Scientist: The target is a lysozyme inhibitor LprI family protein from Aggregatibacter aphrophilus.

Target sequence: MIKYFEKYKVELNKSFKELVKVDENKLVIDSFKKSQILWNKFIIEDCKFMNSPMSLTQGEGYIIVYYECLEGHYNTRIKQINKMVDYIK

Starting minibinder: GREELIERLIEYAQEIIDKYGIKIDEEEVKKTIEELVDEFPSEGKAGWVLMVYMALQLFLFEVELLQSVDEEKGDEDEEEKKKKKKKR

Modelled complex:
Amino acid sequence: MIKYFEKYKVELNKSFKELVKVDENKLVIDSFKKSQILWNKFIIEDCKFMNSPMSLTQGEGYIIVYYECLEGHYNTRIKQINKMVDYIK
Amino acid sequence: GREELIERLIEYAQEIIDKYGIKIDEEEVKKTIEELVDEFPSEGKAGWVLMVYMALQLFLFEVELLQSVDEEKGDEDEEEKKKKKKKR
Repeated sequence: MIKYFEKYKVELNKSFKELVKVDENKLVIDSFKKSQILWNKFIIEDCKFMNSPMSLTQGEGYIIVYYECLEGHYNTRIKQINKMVDYIK
Repeated sequence: GREELIERLIEYAQEIIDKYGIKIDEEEVKKTIEELVDEFPSEGKAGWVLMVYMALQLFLFEVELLQSVDEEKGDEDEEEKKKKKKKR
């Protein structure tokens, strides 16, 4: 099957594991895990909105927009986590 | 139809679960698949099917991420407690 996002999965995993290593507060890590669960649900729903027939082009365009929306969220989230890691270190 | 798509998504999910060693209840996987199929506009658009595949993949990737952190964190916590009893 098509393997979308594998490179982003690898990068996100790396960033999140580094955050867990450098953060000393278990309660903060548990909050971040909850945030990650909500983030994942949010990006799936957010990108469905970006593909609405009321707001987006039809045909191949909506698939590309959906993929790029998710890709953008991954890139943003990875950057956010990396900045927090850098700040803590 | 819907039931055929769900069966294909279950097979796809199982492939990802096996590849990454994801620990998830089969009923939870099926429930999530049904929710994703029902939440996307269905029937008549092949592109929507691809979007459901992507959403399912992202769901499973997130489950794997959180489990890998819990395994590492849980192992570390237990190892730290043992070490605190010995040296820390």

All structures and binding outcomes here are computed predictions, not laboratory measurements.

The first step is V69I, in the binder's third helix. What happens?

Colleague: Predicted affinity is about the same, so the starting design stays. Valine rests against target F16 and V20, while isoleucine touches F16 and K33, and binder K73 picks up V20. The extra carbon seems to rearrange the packing without improving it.

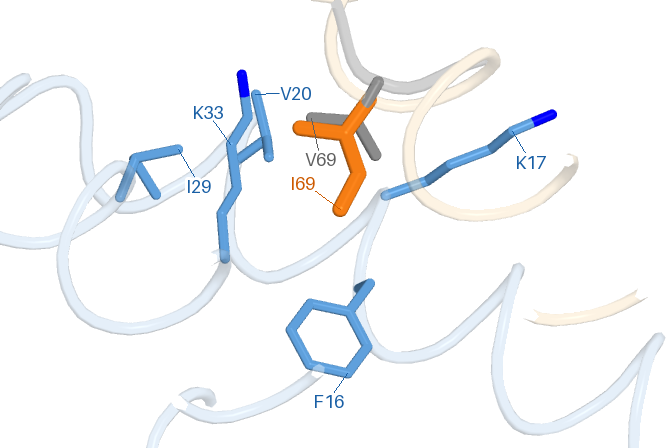
V69I, with the old side chain in gray, the new one in orange, and target residues including F16, V20 and K33 in blue. Only one of the repeated predictions is pictured each time, with dashes for its possible hydrogen bonds; some don't hold up in repeat predictions, and the text doesn't count them.

Scientist: What about L65E, one turn earlier?

Colleague: Predicted affinity decreases sharply, and leucine stays. It nestles among target L12, N13, F16 and Q36, whereas the glutamate variant cannot be placed reliably on the target. Burying a charge in this partly oily site is probably costly.

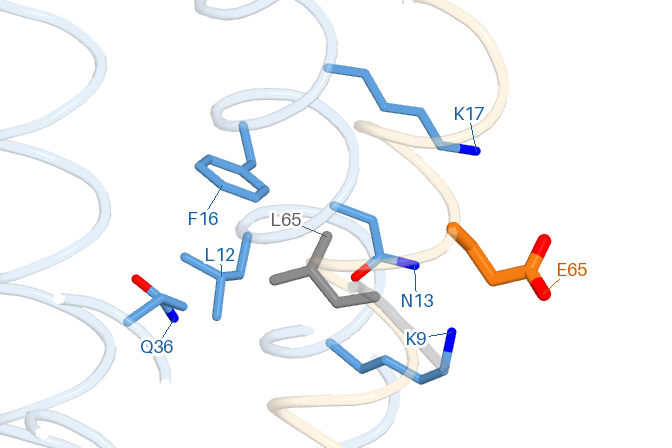
The L65E variant laid onto the earlier design's pose, near target L12, N13, F16 and Q36.

Scientist: And Q57E, in the same helix?

Colleague: The predicted effect is positive, making this the best design so far. Glutamine lies against target Y4 and hydrogen bonds to its backbone. Glutamate keeps that packing and bonds to the backbone of K3, Y4 and F5. Both of its side-chain oxygens accept hydrogen bonds, which likely suits the backbone NH groups of this target loop.

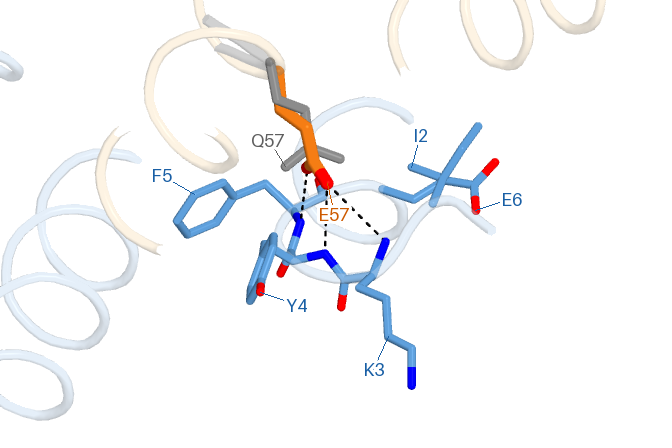
Q57E beside target K3, Y4 and F5.

Scientist: From that design, how does I16E in the first helix fare together with E57G?

Colleague: The pair is far inferior by the score and is dropped. Binder I16 had touched target I2, and E57 had held the adjoining backbone, but now no dependable complex is predicted. One swap puts a charge by a nonpolar residue and the other removes the bonding side chain, so either could be responsible.

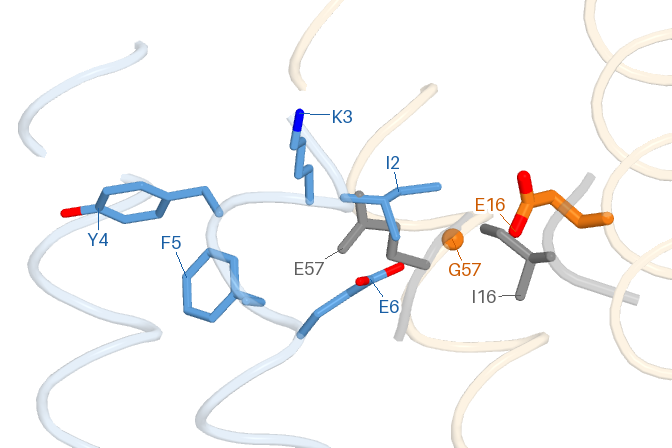
E57G and I16E with target I2, K3, Y4 and F5.

Scientist: What does F61R do in the third helix?

Colleague: It is expected to be a much weaker binder, so F61 remains. The ring lies against target F5, E6 and K9, and with arginine the binding arrangement becomes uncertain. Losing the broad nonpolar face is a plausible cause, and a positive charge near K9 may add to it.

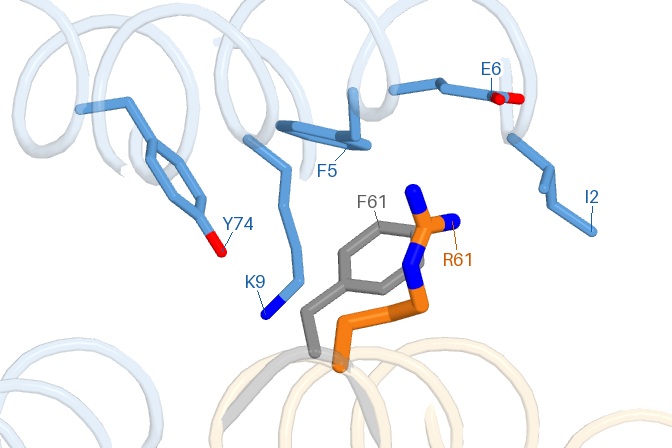
F61R near target F5, E6 and K9.

Scientist: Suppose the swap is E57W, on its own.

Colleague: Predicted affinity is far lower, and glutamate is kept. Its hydrogen bonds to the backbone of target K3, Y4 and F5 give way to a complex with no trustworthy geometry. Tryptophan cannot accept those bonds as a carboxylate does, and it may also crowd the loop.

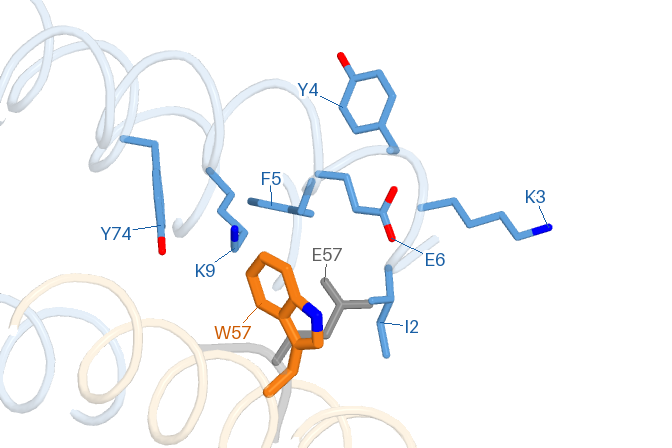
E57W alongside target K3, Y4 and F5.

Scientist: How about E57D with E62Q, both in the third helix?

Colleague: The predicted effect is strongly negative, and neither carries forward. Binder E57 had bonded to the target's opening loop, and E62 to target Q36 and the backbone of I37. The variant has no clear placement. Aspartate may be too short, or the neutral amide may bond less well, but this step cannot separate the two.

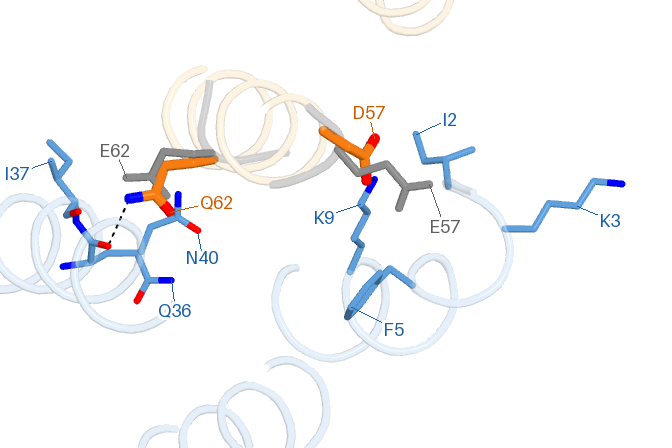
E57D and E62Q with target K3, F5, Q36, I37 and N40.

Scientist: What comes of F40L, in a binder loop, plus M51F in the third helix?

Colleague: Predicted affinity decreases greatly, so both are discarded. Binder F40 had leaned on target K48 and Y66, and M51 on Y62 and Y66, while the new contacts are too uncertain to describe. Leucine may cover too little, or a rigid ring may not fit where methionine bends between tyrosines. Neither swap is isolated.

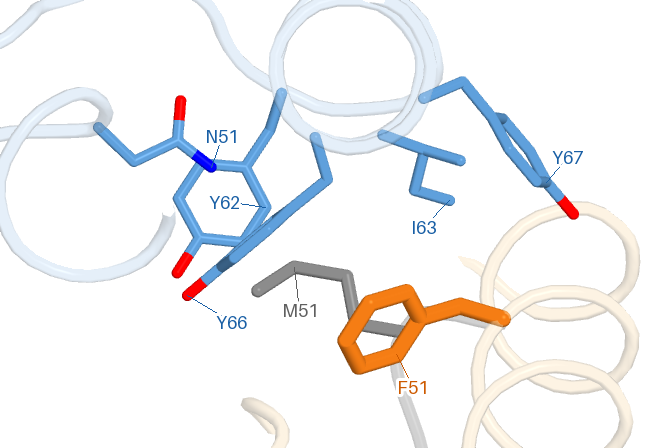
M51F among target N51, Y62, I63, Y66 and Y67.

Scientist: And K73T, farther along the third helix?

Colleague: Predicted affinity is essentially unchanged, and lysine stays. Threonine removes a positive charge close to target K33 and touches V20 and I29, while binder E72 gains contact with target K17. These changes look helpful, so the contacts alone don't explain the tie.

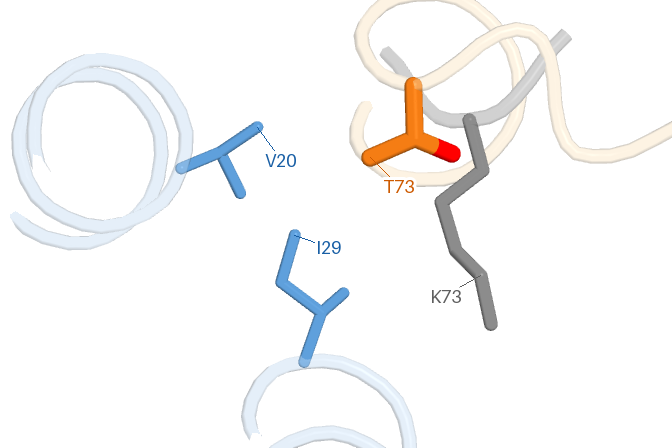
K73T near target V20 and I29, with the old binder laid onto the new pose.

Scientist: What does L58V do in that helix?

Colleague: Predicted affinity increases, and this becomes the best design so far. Like leucine, valine meets target F5, I43, I44, L70 and Y74, and its backbone hydrogen bonds to N40. Binder E57 also gains contact with target I2. A smaller nonpolar side chain may let the helix settle more comfortably, although the unchanged partners leave the reason open.

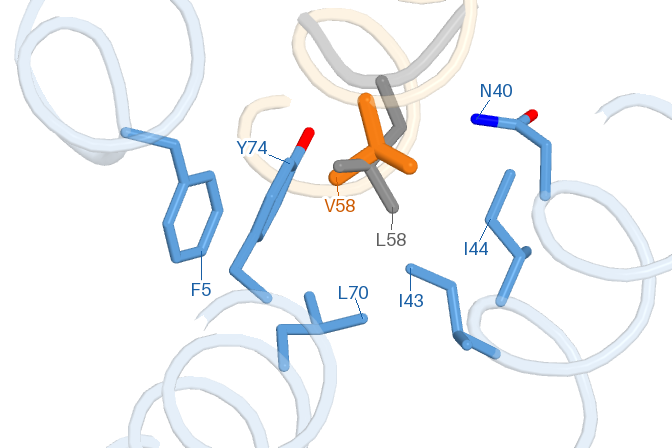
L58V surrounded by target F5, N40, I43, I44, L70 and Y74.

Scientist: With E57 and V58 in place, what about the loop swap K45N?

Colleague: The predicted effect is neutral, so it is not adopted. Both side chains only graze target Y62, which may be why the choice matters little. Some contacts shift around target I2 and K3, with no evident net benefit.

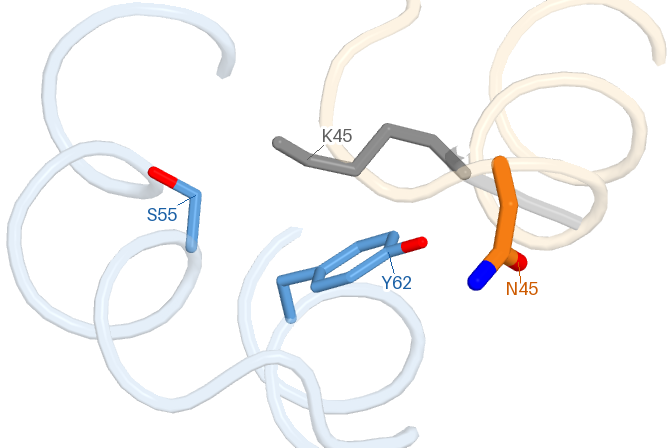
K45N with target S55 and Y62.

Scientist: Back in the third helix, how does L65T fare?

Colleague: It is inferior by the score, and leucine remains. Threonine hydrogen bonds to target N13 and still touches F16, but no longer reaches L12 or Q36. Binder L66 picks up Q36, apparently without making up the loss. Together with L65E, this suggests that the site favors nonpolar bulk over polar groups.

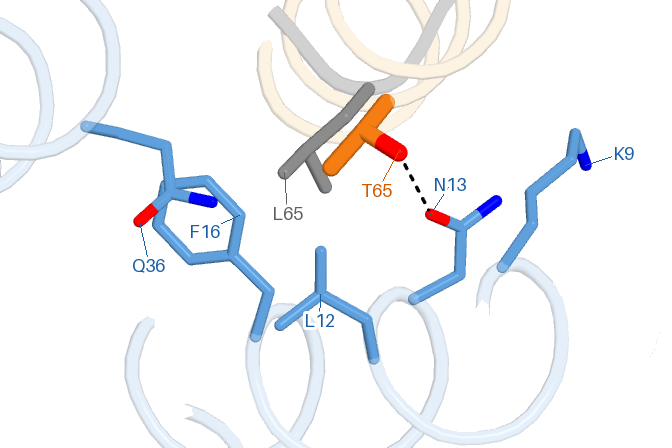
L65T beside target L12, N13, F16 and Q36.

Scientist: And F61T, a turn away?

Colleague: Predicted affinity is much lower, so the ring stays. In the best design so far it spans target I2, F5, E6 and K9, while threonine reaches only K9. Since both a small neutral residue and a long charged one fare badly, the lost ring packing is the likely common cause.

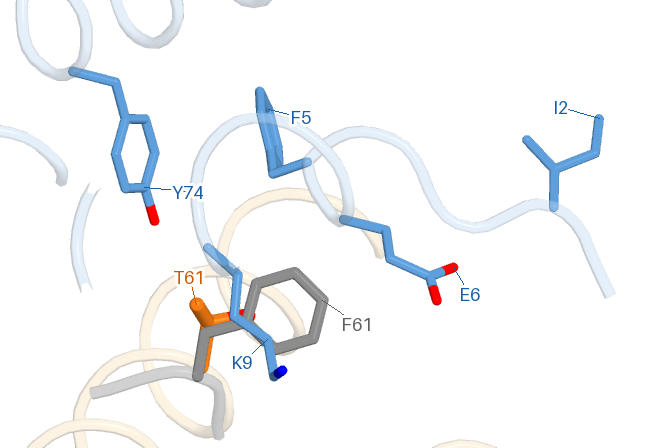
F61T with target I2, F5, E6 and K9.

Scientist: What happens with A46L and L50E, near the start of the third helix?

Colleague: This is expected to be a stronger binder, and both swaps join the best design so far. Alanine had no persistent contact, and L46 only brushes target G59. E50 lies against target I63, as leucine did. Elsewhere, binder M54 gains target I63 and binder V69 gains target I29, while binder K19 loses target I2. A small shift in seating might explain the gain, but neither swap can take the credit alone.

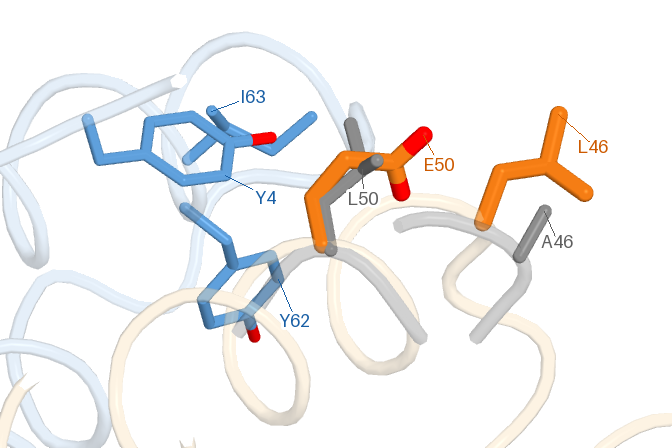
L50E and A46L with target Y4, Y62 and I63.

Scientist: How about E39D in the second helix, with E43L in the following loop?

Colleague: They are about level by the score, and neither is kept. Binder E39 forms a salt bridge with target K48 but also sits near the negative E45. The shorter aspartate hardly reaches K48, so lost attraction and relieved repulsion may cancel. Binder position 43 has no lasting contact either way.

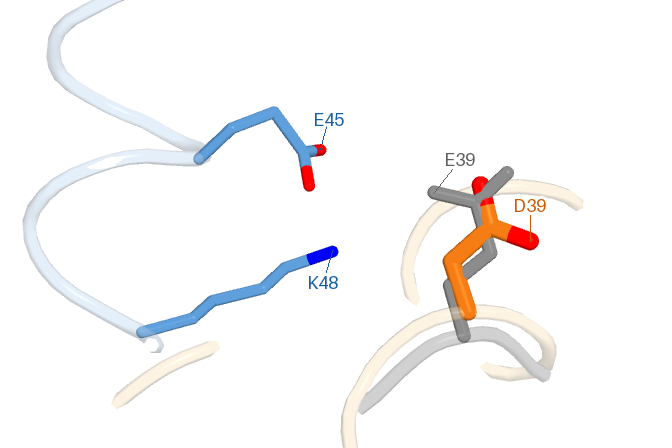
E39D near target E45 and K48.

Scientist: What does E62A do in the third helix?

Colleague: Predicted affinity decreases, so glutamate stays. It hydrogen bonds to target Q36 and lies along Q36 and N40, whereas alanine retains only the N40 contact. The backbone bond from binder V58 to target N40 also disappears. This polar patch seems to reward a side chain long enough to bond with it.

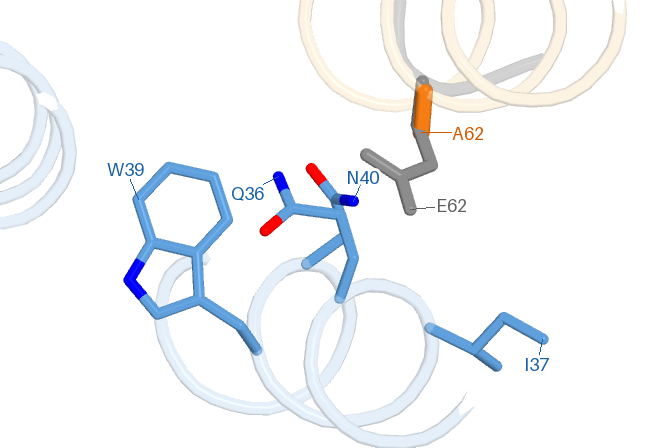
E62A beside target Q36, I37, W39 and N40.

Scientist: And Y20T in the first helix, combined with K85A in the tail?

Colleague: The predicted effect is negative, and the pair is set aside. Binder Y20 hydrogen bonds to target E6 and rests against E6 and K9, while threonine scarcely reaches K9. Binder E64 also loses its bond to target N13, though binder E50 gains one to target Y4. Position 85 has no regular contact before or after, so Y20T is the likelier cause, although it is not tested alone.

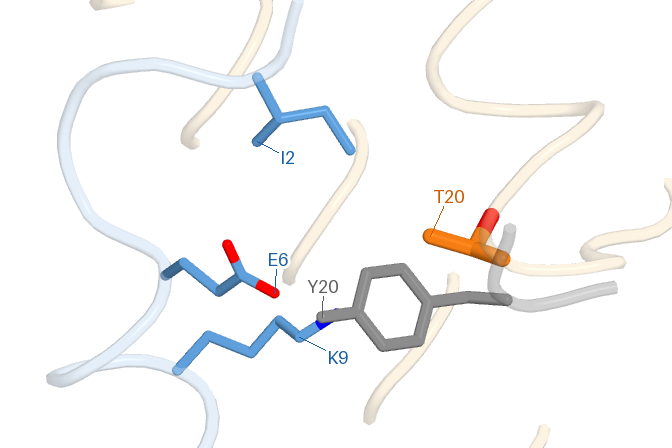
Y20T with target I2, E6 and K9.

Scientist: What about V69I in this background, along with K87L in the tail?

Colleague: Predicted affinity barely moves, so neither is taken up. Isoleucine keeps valine's contacts with target F16, V20 and K33 but not I29, and binder K73 no longer sits near the like charge of target K33. Neither residue at binder position 87 engages the target consistently. Again, position 69 seems to accept either branched nonpolar side chain.

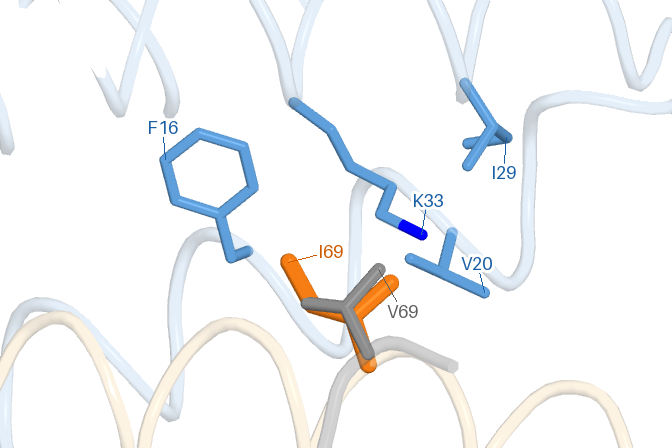
V69I among target F16, V20, I29 and K33.

Scientist: Which design is best overall?

Colleague: The one carrying Q57E, L58V, A46L and L50E. It is far superior to the start by the score, and its interface is predicted with confidence.

Final sequence: GREELIERLIEYAQEIIDKYGIKIDEEEVKKTIEELVDEFPSEGKLGWVEMVYMALEVFLFEVELLQSVDEEKGDEDEEEKKKKKKKR

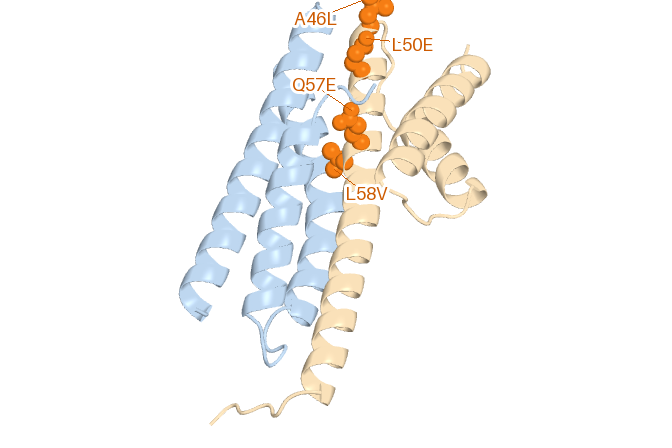
The whole final complex, with the target in pale blue, the binder in pale orange, and the side chains changed by A46L, L50E, Q57E and L58V as orange spheres.

Scientist: So what does this target want from a binder?

Colleague: The predictions favor a long helix with a nonpolar face and well-placed acidic groups. Binder M51 and M54 cover the target's tyrosine-rich patch around Y66. At binder position 58, valine is preferred to leucine against target F5, I43, I44, L70 and Y74. Position 61 favors phenylalanine against target F5, E6 and K9, and 65 favors leucine against target L12 and F16. Valine and isoleucine do about equally well at 69.

Among the polar contacts, the predictions favor glutamate at binder position 57, bonding to the backbone of target K3 through F5, and at 62, reaching target Q36. Binder L46 and E50 are supported only as a pair. Keeping binder I16, Y20, F40 and M51 looks prudent, though that evidence also comes from combined swaps.

The swaps to avoid are charged or small polar residues at binder positions 61 and 65, tryptophan at 57 and alanine at 62. Shortening E57 is suspect too. The changes tried at binder positions 39, 43, 45, 73 and 87 bring no predicted gain.